User: The target is a site-specific integrase from Hyphomicrobiales, possibly just one domain of it: MRLYDRAGRRLYLNRAERKQFARSARAESPAMYLLCLTLLYTGCRISEALALTPQSFQRSSLSLSLVTLKRRRPGVVREIPVPRDLFAALDRVPEAPTSRLFPVHRATAWRMVKAVLARASISGAQAMPKGLRHGFGVNAIQCGVPLNLLARWMGHANMKTTAIYADATGPEERQIAARMW
The starting antibody Fv, numbered sequentially along each chain, is: VH: QVQLVQSGAEVKKPGASVKVSCKASGYTSILSEISWVRQAPGQGIEWMGWIMTVDDGTNYAQKVQGRVTMTTDRSTSTAYMDLRSLRSDDTAVYYCARSLLDFTKSEILNLGMDVWGQGTTVTVSS VL: DVVMTQSPLSLPVTLGQPASISCRSSQSLVHKEGDTYLNWFQQRPGQSPRRLIYKASNRDSGVPDRFSGSGSGTDFTLKISRVEAEDVGFYYCMQSLKTPSTFGGGTKVEIK

Predicted starting complex, target first:
């Protein structure tokens, strides 16, 4: 995994593009808008977001439990804190415990995300669901999130996978260093 | 528990600008609208526009379109309303108010203004 | 824009007696999938507005149960079952179904 392709093109959404994506997503149905915001604020894979049910809510911590789909072991679960009002909006979805919050096929969700990106005028190599996930990782590092916590949130088994974001430290690098002074 | 605290009163001359701040305390919200309204002396409430906190999208009332800019600063949880080219009929108390959104329908709907700032008196006189 | 019309403009009331304020909209405030997007606000003298009622009939947290909202479609009513001295001030209805949100002209409630 890398943040730039061999031609040097950026493979992640930057902060401005993340904002443009959120604004563009408002044109979708409320359910699909909430799906887009879930991808944006958790960095999870589309398939992981589509697996969410009422049982995924951890109300005491305002977090979502995600089943990590790239691991072979059953029951590998991670928790990611989410904004209080996003949590509340998601918590109002179906009452049945096994009902999916977003009952759409993965291909439909993937095409919807591509359409949202296109409407946001995001057309480079980053204009795909992986670009949202990378953008989450880059944004987290730029906000001072430790790599080990980010690895847990993103469901990485190997820190080498998460290490790709280490080079994304931007203007916050001085603020981070100052914590040691 | 949730409060909106606005900046203090302003006295301005015609043609000047005013920038009113609205600081949220007690919460962080990404899925709300911050509306700005005003109330001229002895008059009712006039909507000026809103800004969406997650994406800084705005919608301005036609009467003030072109003279108003609404912004947010997420690091300080503060919304701003900047009104330019002031006229005497801009004299009013300016309020910010938060609206929560309703996602339970096929479109996003506004639940109304559940939290209000204390108001900022702006007086425009020569 | 949706026009909101309140009546009466002034409502002198007697302490302990009921009071009723009407609000009419120029178009239905009922969303095609249900719910009515009508709000009521109270503005006490010298204070900012405070929401009393949302979705036509739901009382906000901390609002006394003497306040109730009713109505559907285009005709709405705010009732105060027993007026108290602290209820003096202006009352506004507001629709939030259509952009821009629009307010009624207000009703002044004062004690006789």
């Amino acid at each position: 995994m890398r943040l730039y392709d061999r031609a040097g093109r950026r493979l992640y959404l930057n902060r401005a593009e993340r904002k443009q994506f959120a604004r563009s997503a408002r044109a979708e149905s409320p359910a699909m808008y909430l799906l887009c915001l879930t991808l944006l604020y958790t960095g999870c894979r589309i398939s992981e977001a589509l697996a969410l049910t009422p049982q995924s809510f951890q109300r005491s911590s305002l977090s979502l439990s995600l089943v990590t789909l790239k691991r072979r072991r059953p029951g590998v679960v991670r928790e990611i804190p989410v904004p209080r009002d996003l949590f509340a909006a998601l918590d109002r979805v179906p009452e049945a415990p096994t009902s999916r919050l977003f009952p759409v096929h993965r291909a439909t969700a993937w095409r919807m995300v591509k359409a949202v990106l296109a409407r946001a005028s995001i057309s480079g190599a980053q204009a795909m669901p992986k670009g949202l996930r990378h953008g989450f990782g880059v944004n987290a590092i730029q906000c001072g999130v430790p790599l080990n916590l980010l690895a847990r949130w993103m469901g990485h088994a190997n820190m080498k996978t998460t290490a790709i974001y280490a080079d994304a430290t931007g203007p916050e690098e001085r603020q981070i260093a100052a914590r040691m002074w | 528990q949730v409060q909106l605290v606005q900046s203090g009163a302003e006295v301005k001359k015609p043609g000047a600008s005013v920038k009113v701040s609205c600081k949220a305390s007690g919460y962080t919200s990404i899925l709300s609208e911050i509306s700005w309204v005003r109330q001229a002396p002895g008059q009712g409430i006039e909507w000026m526009g809103w800004i969406m906190t997650v994406d800084d999208g705005t919608n301005y009332a036609q009467k003030v379109q072109g003279r108003v800019t609404m912004t947010t600063d997420r690091s300080t949880s503060t919304a701003y309303m900047d009104l330019r080219s002031l006229r005497s009929d801009d004299t009013a108390v300016y309020y910010c108010a938060r609206s929560l959104l309703d996602f339970t329908k096929s479109e996003i709907l506004n639940l109304g203004m559940d939290v209000w700032g204390q108001g900022t008196t702006v007086t425009v006189s020569s | 824009d949706v026009v909101m019309t309140q009546s009466p403009l002034s409502l002198p009331v007697t302490l302990g007696q009921p009071a009723s304020i009407s609000c009419r909209s120029s178009q239905s405030l009922v969303h095609k999938e249900g719910d009515t997007y009508l709000n009521w606000f109270q503005q006490r003298p010298g204070q900012s507005p405070r929401r009393l009622i949302y979705k036509a009939s739901n009382r906000d947290s901390g609002v006394p149960d003497r306040f109730s909202g009713s109505g559907s479609g285009t005709d709405f009513t705010l009732k105060i079952s027993r007026v108290e001295a602290e209820d003096v001030g202006f009352y506004y209805c507001m629709q939030s179904l259509k952009t821009p949100s629009t307010f009624g002209g207000g009703t002044k409630v004062e004690i006789k």

Reply: All structures and effects discussed here come from computation, not from experiment.

User: Will the target be bound less tightly after mutating VH serine 29 to arginine and VH glycine 57 to tyrosine?

Reply: Yes, less tightly in the prediction, so the starting design remains the parent. VH Ser29, in CDR-H1, hydrogen-bonds to target Asp85, whereas arginine only grazes it despite the opposite charge. VH Tyr57, in CDR-H2, gains contact with target Arg23, but nearby VH Asp55 leaves target Ala22. Either mutation could be responsible.

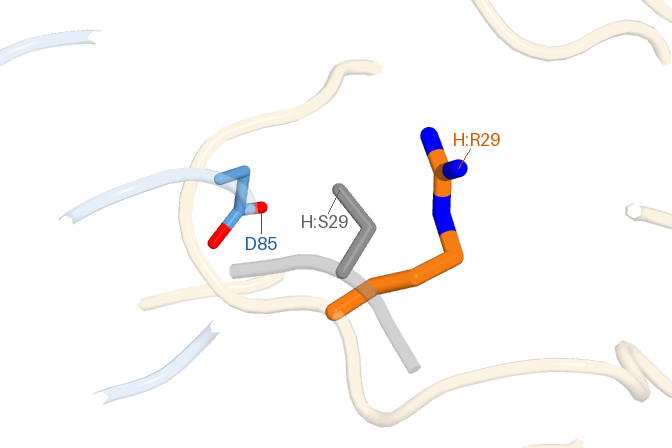
VH serine 29 to arginine beside target Asp85, with the old side chain gray, the new one orange and the target blue. Each close-up shows one of several predicted models, with close polar atoms joined by dashes; the description keeps to bonds found in a majority of the models.

User: What happens to affinity when VH leucine 31 to phenylalanine and VH aspartate 55 to tryptophan are introduced?

Reply: Predicted affinity falls sharply, and both are dropped. In the parent, VH Leu31 nestles against target Tyr33, Leu37, Asp85 and Leu86, while VH Asp55 lies against target Ala22 and Arg23. The variant has no reliable pose to inspect, though the rings may be too bulky for these sites.

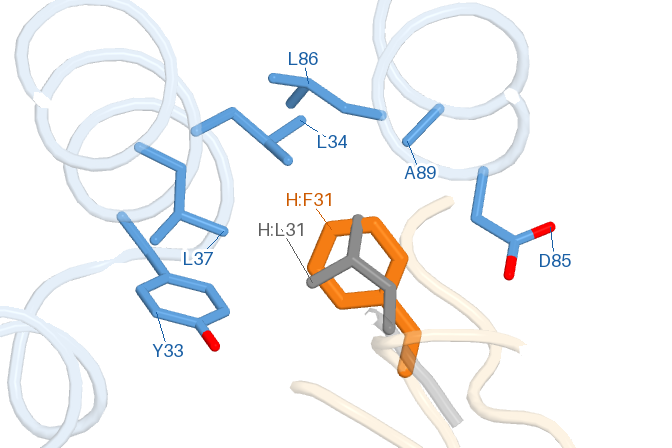
VH leucine 31 to phenylalanine, with target Tyr33, Leu37, Asp85 and Leu86.

User: So if I mutate VH aspartate 56 to valine, does binding go down?

Reply: Yes, predicted binding drops a long way, so the parent stays. VH Asp56 forms a salt bridge from CDR-H2 to target Lys19. Valine cannot pair with that charge and merely brushes target Arg23, which suggests that this basic patch needs an acidic partner.

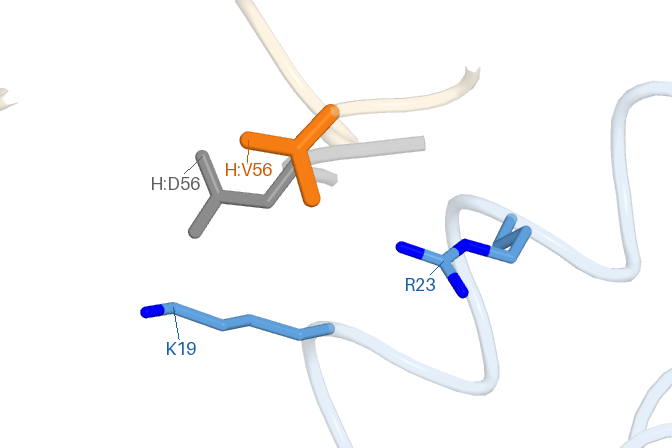
VH aspartate 56 to valine, with target Lys19 and Arg23.

User: What do VH serine 29 to alanine and VH serine 32 to phenylalanine do to affinity?

Reply: They leave predicted affinity about where it was, and neither is kept. VH Ala29 gives up the hydrogen bond to target Asp85 but still rests against it, so that bond may be dispensable. VH Phe32, like the serine before it, hardly reaches Asp85.

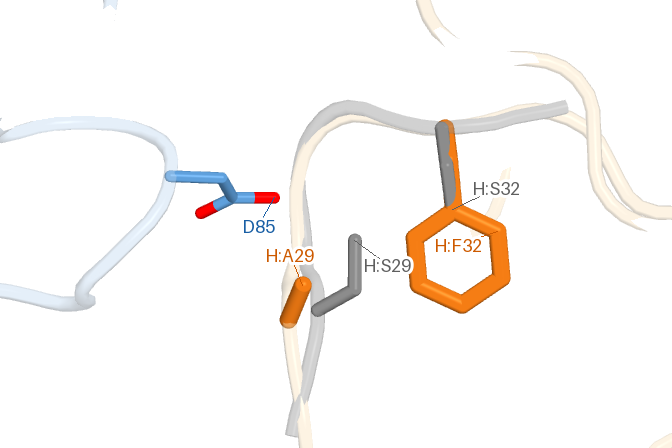
VH serine 29 to alanine and serine 32 to phenylalanine, with target Asp85.

User: Does the VH glutamate 107 to lysine variant hold onto the target as well as before?

Reply: Yes, about as well in the model, and the parent is unchanged. Either side chain at this CDR-H3 position only skims target Pro30, probably too peripheral a contact for the charge reversal to matter.

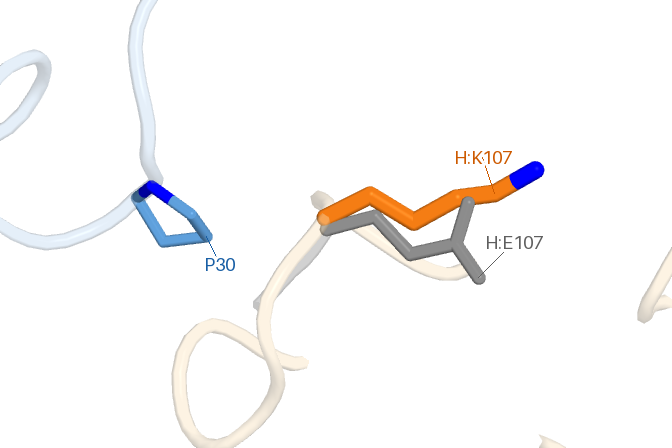
VH glutamate 107 to lysine, near target Pro30.

User: Will the target be bound less tightly after VH aspartate 56 to glutamine and VH phenylalanine 103 to isoleucine?

Reply: Yes, far less tightly by prediction, so both are discarded. Neutral VH Gln56 loses the salt bridge to target Lys19. In CDR-H3, VH Phe103 covers target Pro30, Tyr33, Leu34 and Ala89, while isoleucine retains only Leu34 and Ala89. VH Leu31 also loses hydrophobic contacts, and gains by VH Tyr27 and Ile108 do not compensate. The lost charge fits the valine result, though isoleucine may share the blame.

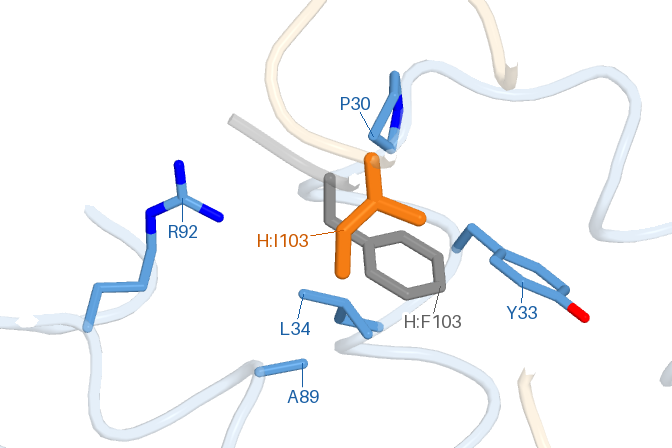
VH phenylalanine 103 to isoleucine, with target Pro30, Tyr33, Leu34 and Ala89.

User: What happens to affinity with VH leucine 31 to tyrosine and VH aspartate 55 to glutamate?

Reply: Computed affinity falls steeply, and the parent stands. No dependable pose emerges, so the new contacts are unknown. An aromatic ring may fit poorly where VH Leu31 meets target Tyr33, Leu37 and Leu86, but this pair cannot separate that from glutamate's effect.

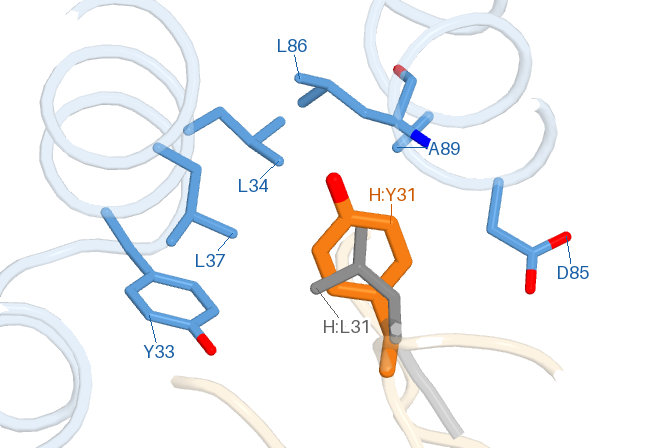
VH leucine 31 to tyrosine, with target Tyr33, Leu37, Asp85 and Leu86.

User: So if I introduce VH aspartate 55 to glutamate alone, does binding go down?

Reply: Yes, it is predicted to drop, though less than with the pair, and aspartate stays. VH Glu55 keeps the contacts with target Ala22 and Arg23, including the backbone hydrogen bond to Arg23. VH Asp56 and Ile108 even gain contacts, so the contacts do not explain the loss.

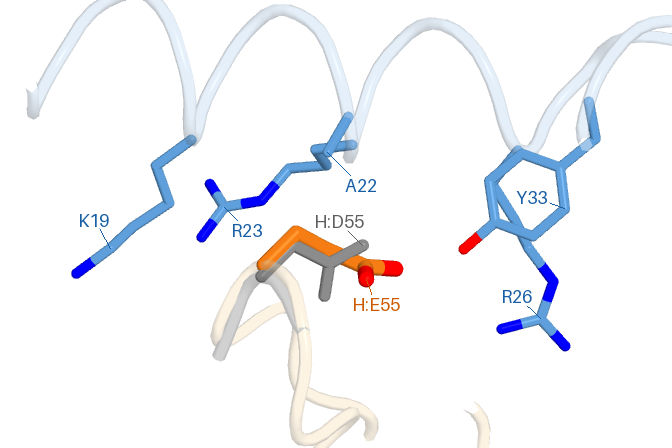
VH aspartate 55 to glutamate, with target Ala22, Arg23 and Arg26.

User: What do VH phenylalanine 103 to leucine and VH lysine 105 to glycine do to affinity?

Reply: They raise predicted affinity, and this variant becomes the parent. VH Leu103 holds onto target Pro30, Tyr33 and Leu34 but lets go of Ala89. VH Gly105, like the lysine, scarcely meets Pro30. Elsewhere, VH Asp55 gains a salt bridge to target Arg23 and VH Ile108 reaches target Arg26, although VH Leu31 leaves target Leu86. A slimmer, more flexible CDR-H3 may settle better, but neither mutation can be credited alone.

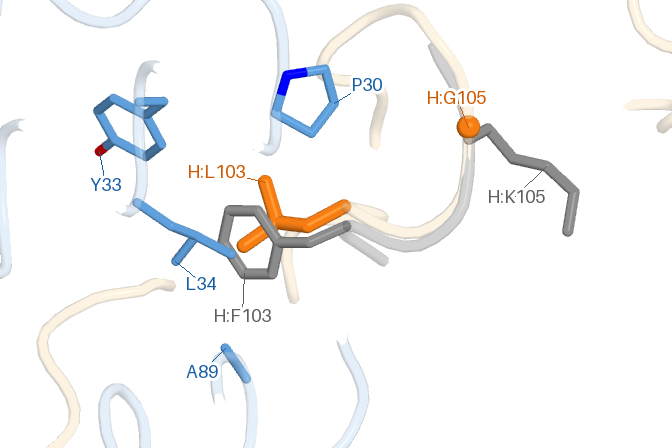
VH phenylalanine 103 to leucine and lysine 105 to glycine, with target Pro30, Tyr33, Leu34 and Ala89.

User: Does a variant with VH isoleucine 30 to leucine and VH aspartate 55 to glutamate hold on as well as this parent?

Reply: No, it is modelled to hold on far less well, and is set aside. VH Leu30 preserves isoleucine's contacts with target Tyr41 and Pro83 and its backbone hydrogen bond to Asp85. However, the pose shifts, and VH Glu55 loses both the salt bridge and the backbone hydrogen bond to target Arg23. Since glutamate also hurts alone, its extra length is a plausible contributor.

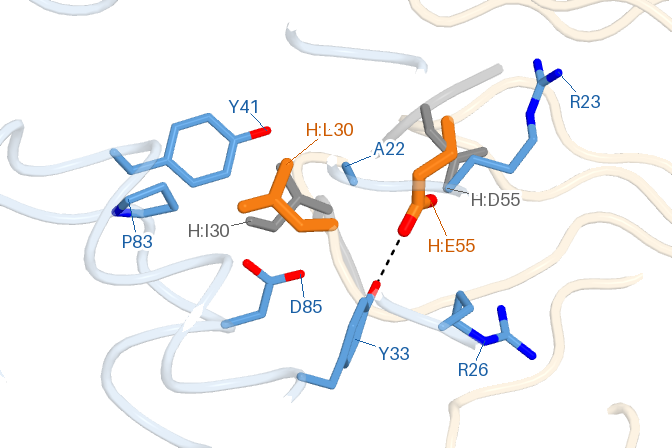
VH aspartate 55 to glutamate and isoleucine 30 to leucine, with target Ala22, Arg23, Tyr41, Pro83 and Asp85.

User: Will the target be bound less tightly after VH valine 54 to leucine?

Reply: No, more tightly according to the prediction, making this the new parent. From CDR-H2, VH Val54 reaches only target Tyr41, while leucine also meets Ala22 and Leu37, probably filling a hydrophobic space more completely. VH Tyr27 additionally gains hydrogen bonds to target Asp85 and to the backbone of Arg84 and Asp85.

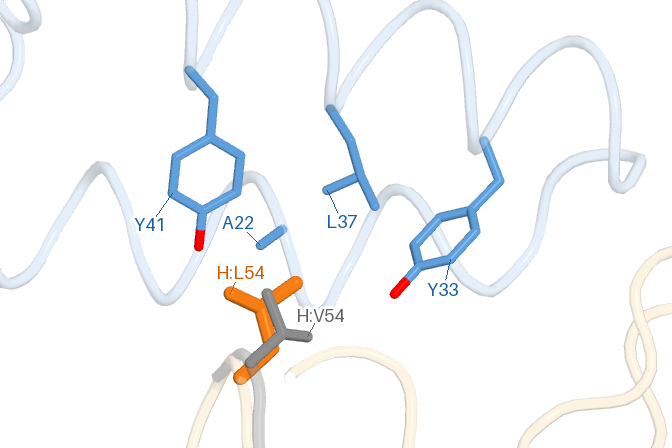
VH valine 54 to leucine, with target Ala22, Leu37 and Tyr41.

User: What happens to affinity with VH serine 29 to asparagine and VH glutamate 33 to aspartate?

Reply: Predicted affinity falls, so neither is adopted. VH Asp33, in CDR-H1, maintains glutamate's salt bridge to target Arg26, and VH Leu101 gains contact there. But VH Asn29 lacks serine's hydrogen bond to target Asp85, and VH Tyr27 loses its bonds to target Arg84 and Asp85. The shorter acid might tug the loop out of place, though its effect is not isolated.

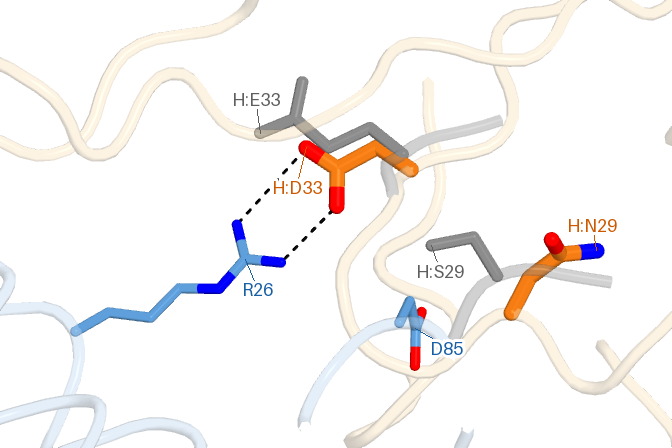
VH glutamate 33 to aspartate and serine 29 to asparagine, with target Arg26 and Asp85.

User: So if I introduce only VH leucine 31 to phenylalanine, does binding go down?

Reply: Yes, computed binding drops, and leucine is retained. In this parent, VH Leu31 touches target Tyr33 and Asp85, with a backbone hydrogen bond to Asp85. Phenylalanine loses all that and just grazes target Ala89. VH Tyr27 also loses hydrogen bonds, and VH Leu103 leaves target Leu34. The ring seems not to fit, consistent with the earlier aromatic variants here.

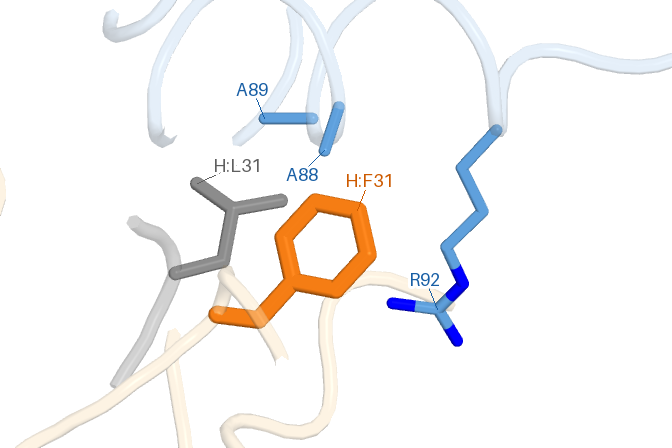
VH leucine 31 to phenylalanine, with the old binder laid onto the new pose near target Ala88, Ala89 and Arg92.

User: What does VL glutamate 33 to aspartate do to affinity?

Reply: It leaves predicted affinity essentially alone and is not carried forward. Neither residue at this CDR-L1 position makes lasting contact with the target.

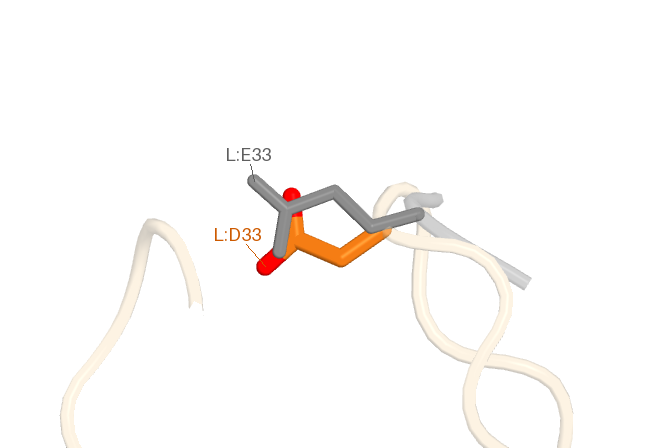
VL glutamate 33 to aspartate, with no target residue close enough to draw.

User: Does a variant with VH serine 29 to asparagine and VH glutamate 107 to lysine hold on as well as before?

Reply: Yes, about as well in the prediction, so the parent stays. This time VH Asn29 keeps the hydrogen bond to target Asp85, while VH Lys107 remains marginal at target Pro30. VH Tyr27 loses its bond to the Asp85 backbone and VH Leu103 leaves Pro30, at little apparent cost. Asparagine thus looks tolerable, which casts suspicion on VH Asp33 in the earlier pair.

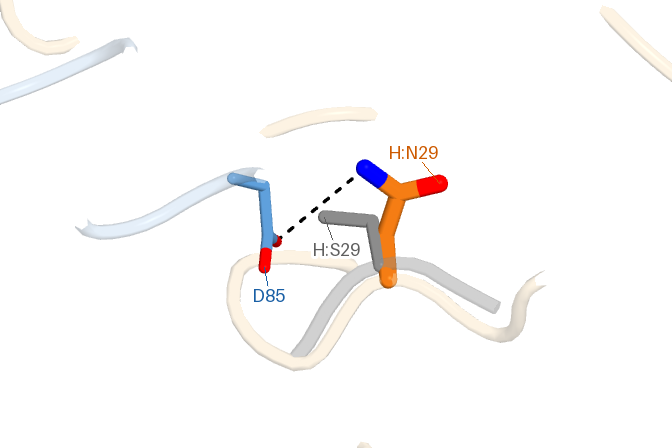
VH serine 29 to asparagine, beside target Asp85.

User: Which design comes out best, and what does this target want?

Reply: The best carries VH valine 54 to leucine, phenylalanine 103 to leucine and lysine 105 to glycine. It is predicted to bind better than the start, with a confidently modelled interface.
Its sequence is: VH: QVQLVQSGAEVKKPGASVKVSCKASGYTSILSEISWVRQAPGQGIEWMGWIMTLDDGTNYAQKVQGRVTMTTDRSTSTAYMDLRSLRSDDTAVYYCARSLLDLTGSEILNLGMDVWGQGTTVTVSS VL: DVVMTQSPLSLPVTLGQPASISCRSSQSLVHKEGDTYLNWFQQRPGQSPRRLIYKASNRDSGVPDRFSGSGSGTDFTLKISRVEAEDVGFYYCMQSLKTPSTFGGGTKVEIK

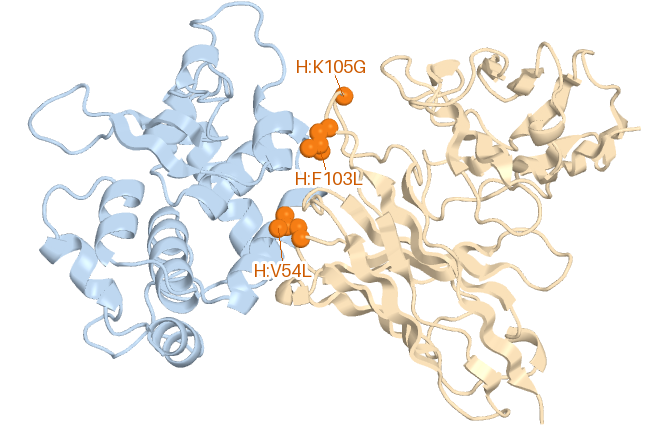
The whole final complex, with the target pale blue, the binder pale orange and side chains that differ from the start as orange spheres.

The predictions favor an interface carried by VH, with acids facing the target's basic residues: Asp56 for Lys19, Asp55 for Arg23 and Glu33 for Arg26. They favor aliphatic side chains on the hydrophobic surface: VH Leu54 against target Ala22, Leu37 and Tyr41, VH Ile30 against Tyr41 and Pro83, VH Leu31 against Tyr33, and VH Leu103 and Ile108 around Pro30 and Tyr33, with Leu103 accompanied by Gly105. Target Asp85 takes hydrogen bonds from VH Tyr27, Ser29 and the CDR-H1 backbone.

VH positions 29, 32 and 107 and VL position 33 appear to allow some variation. The predictions argue against aromatic rings at VH 31, lengthening VH Asp55 and removing the charge of VH Asp56.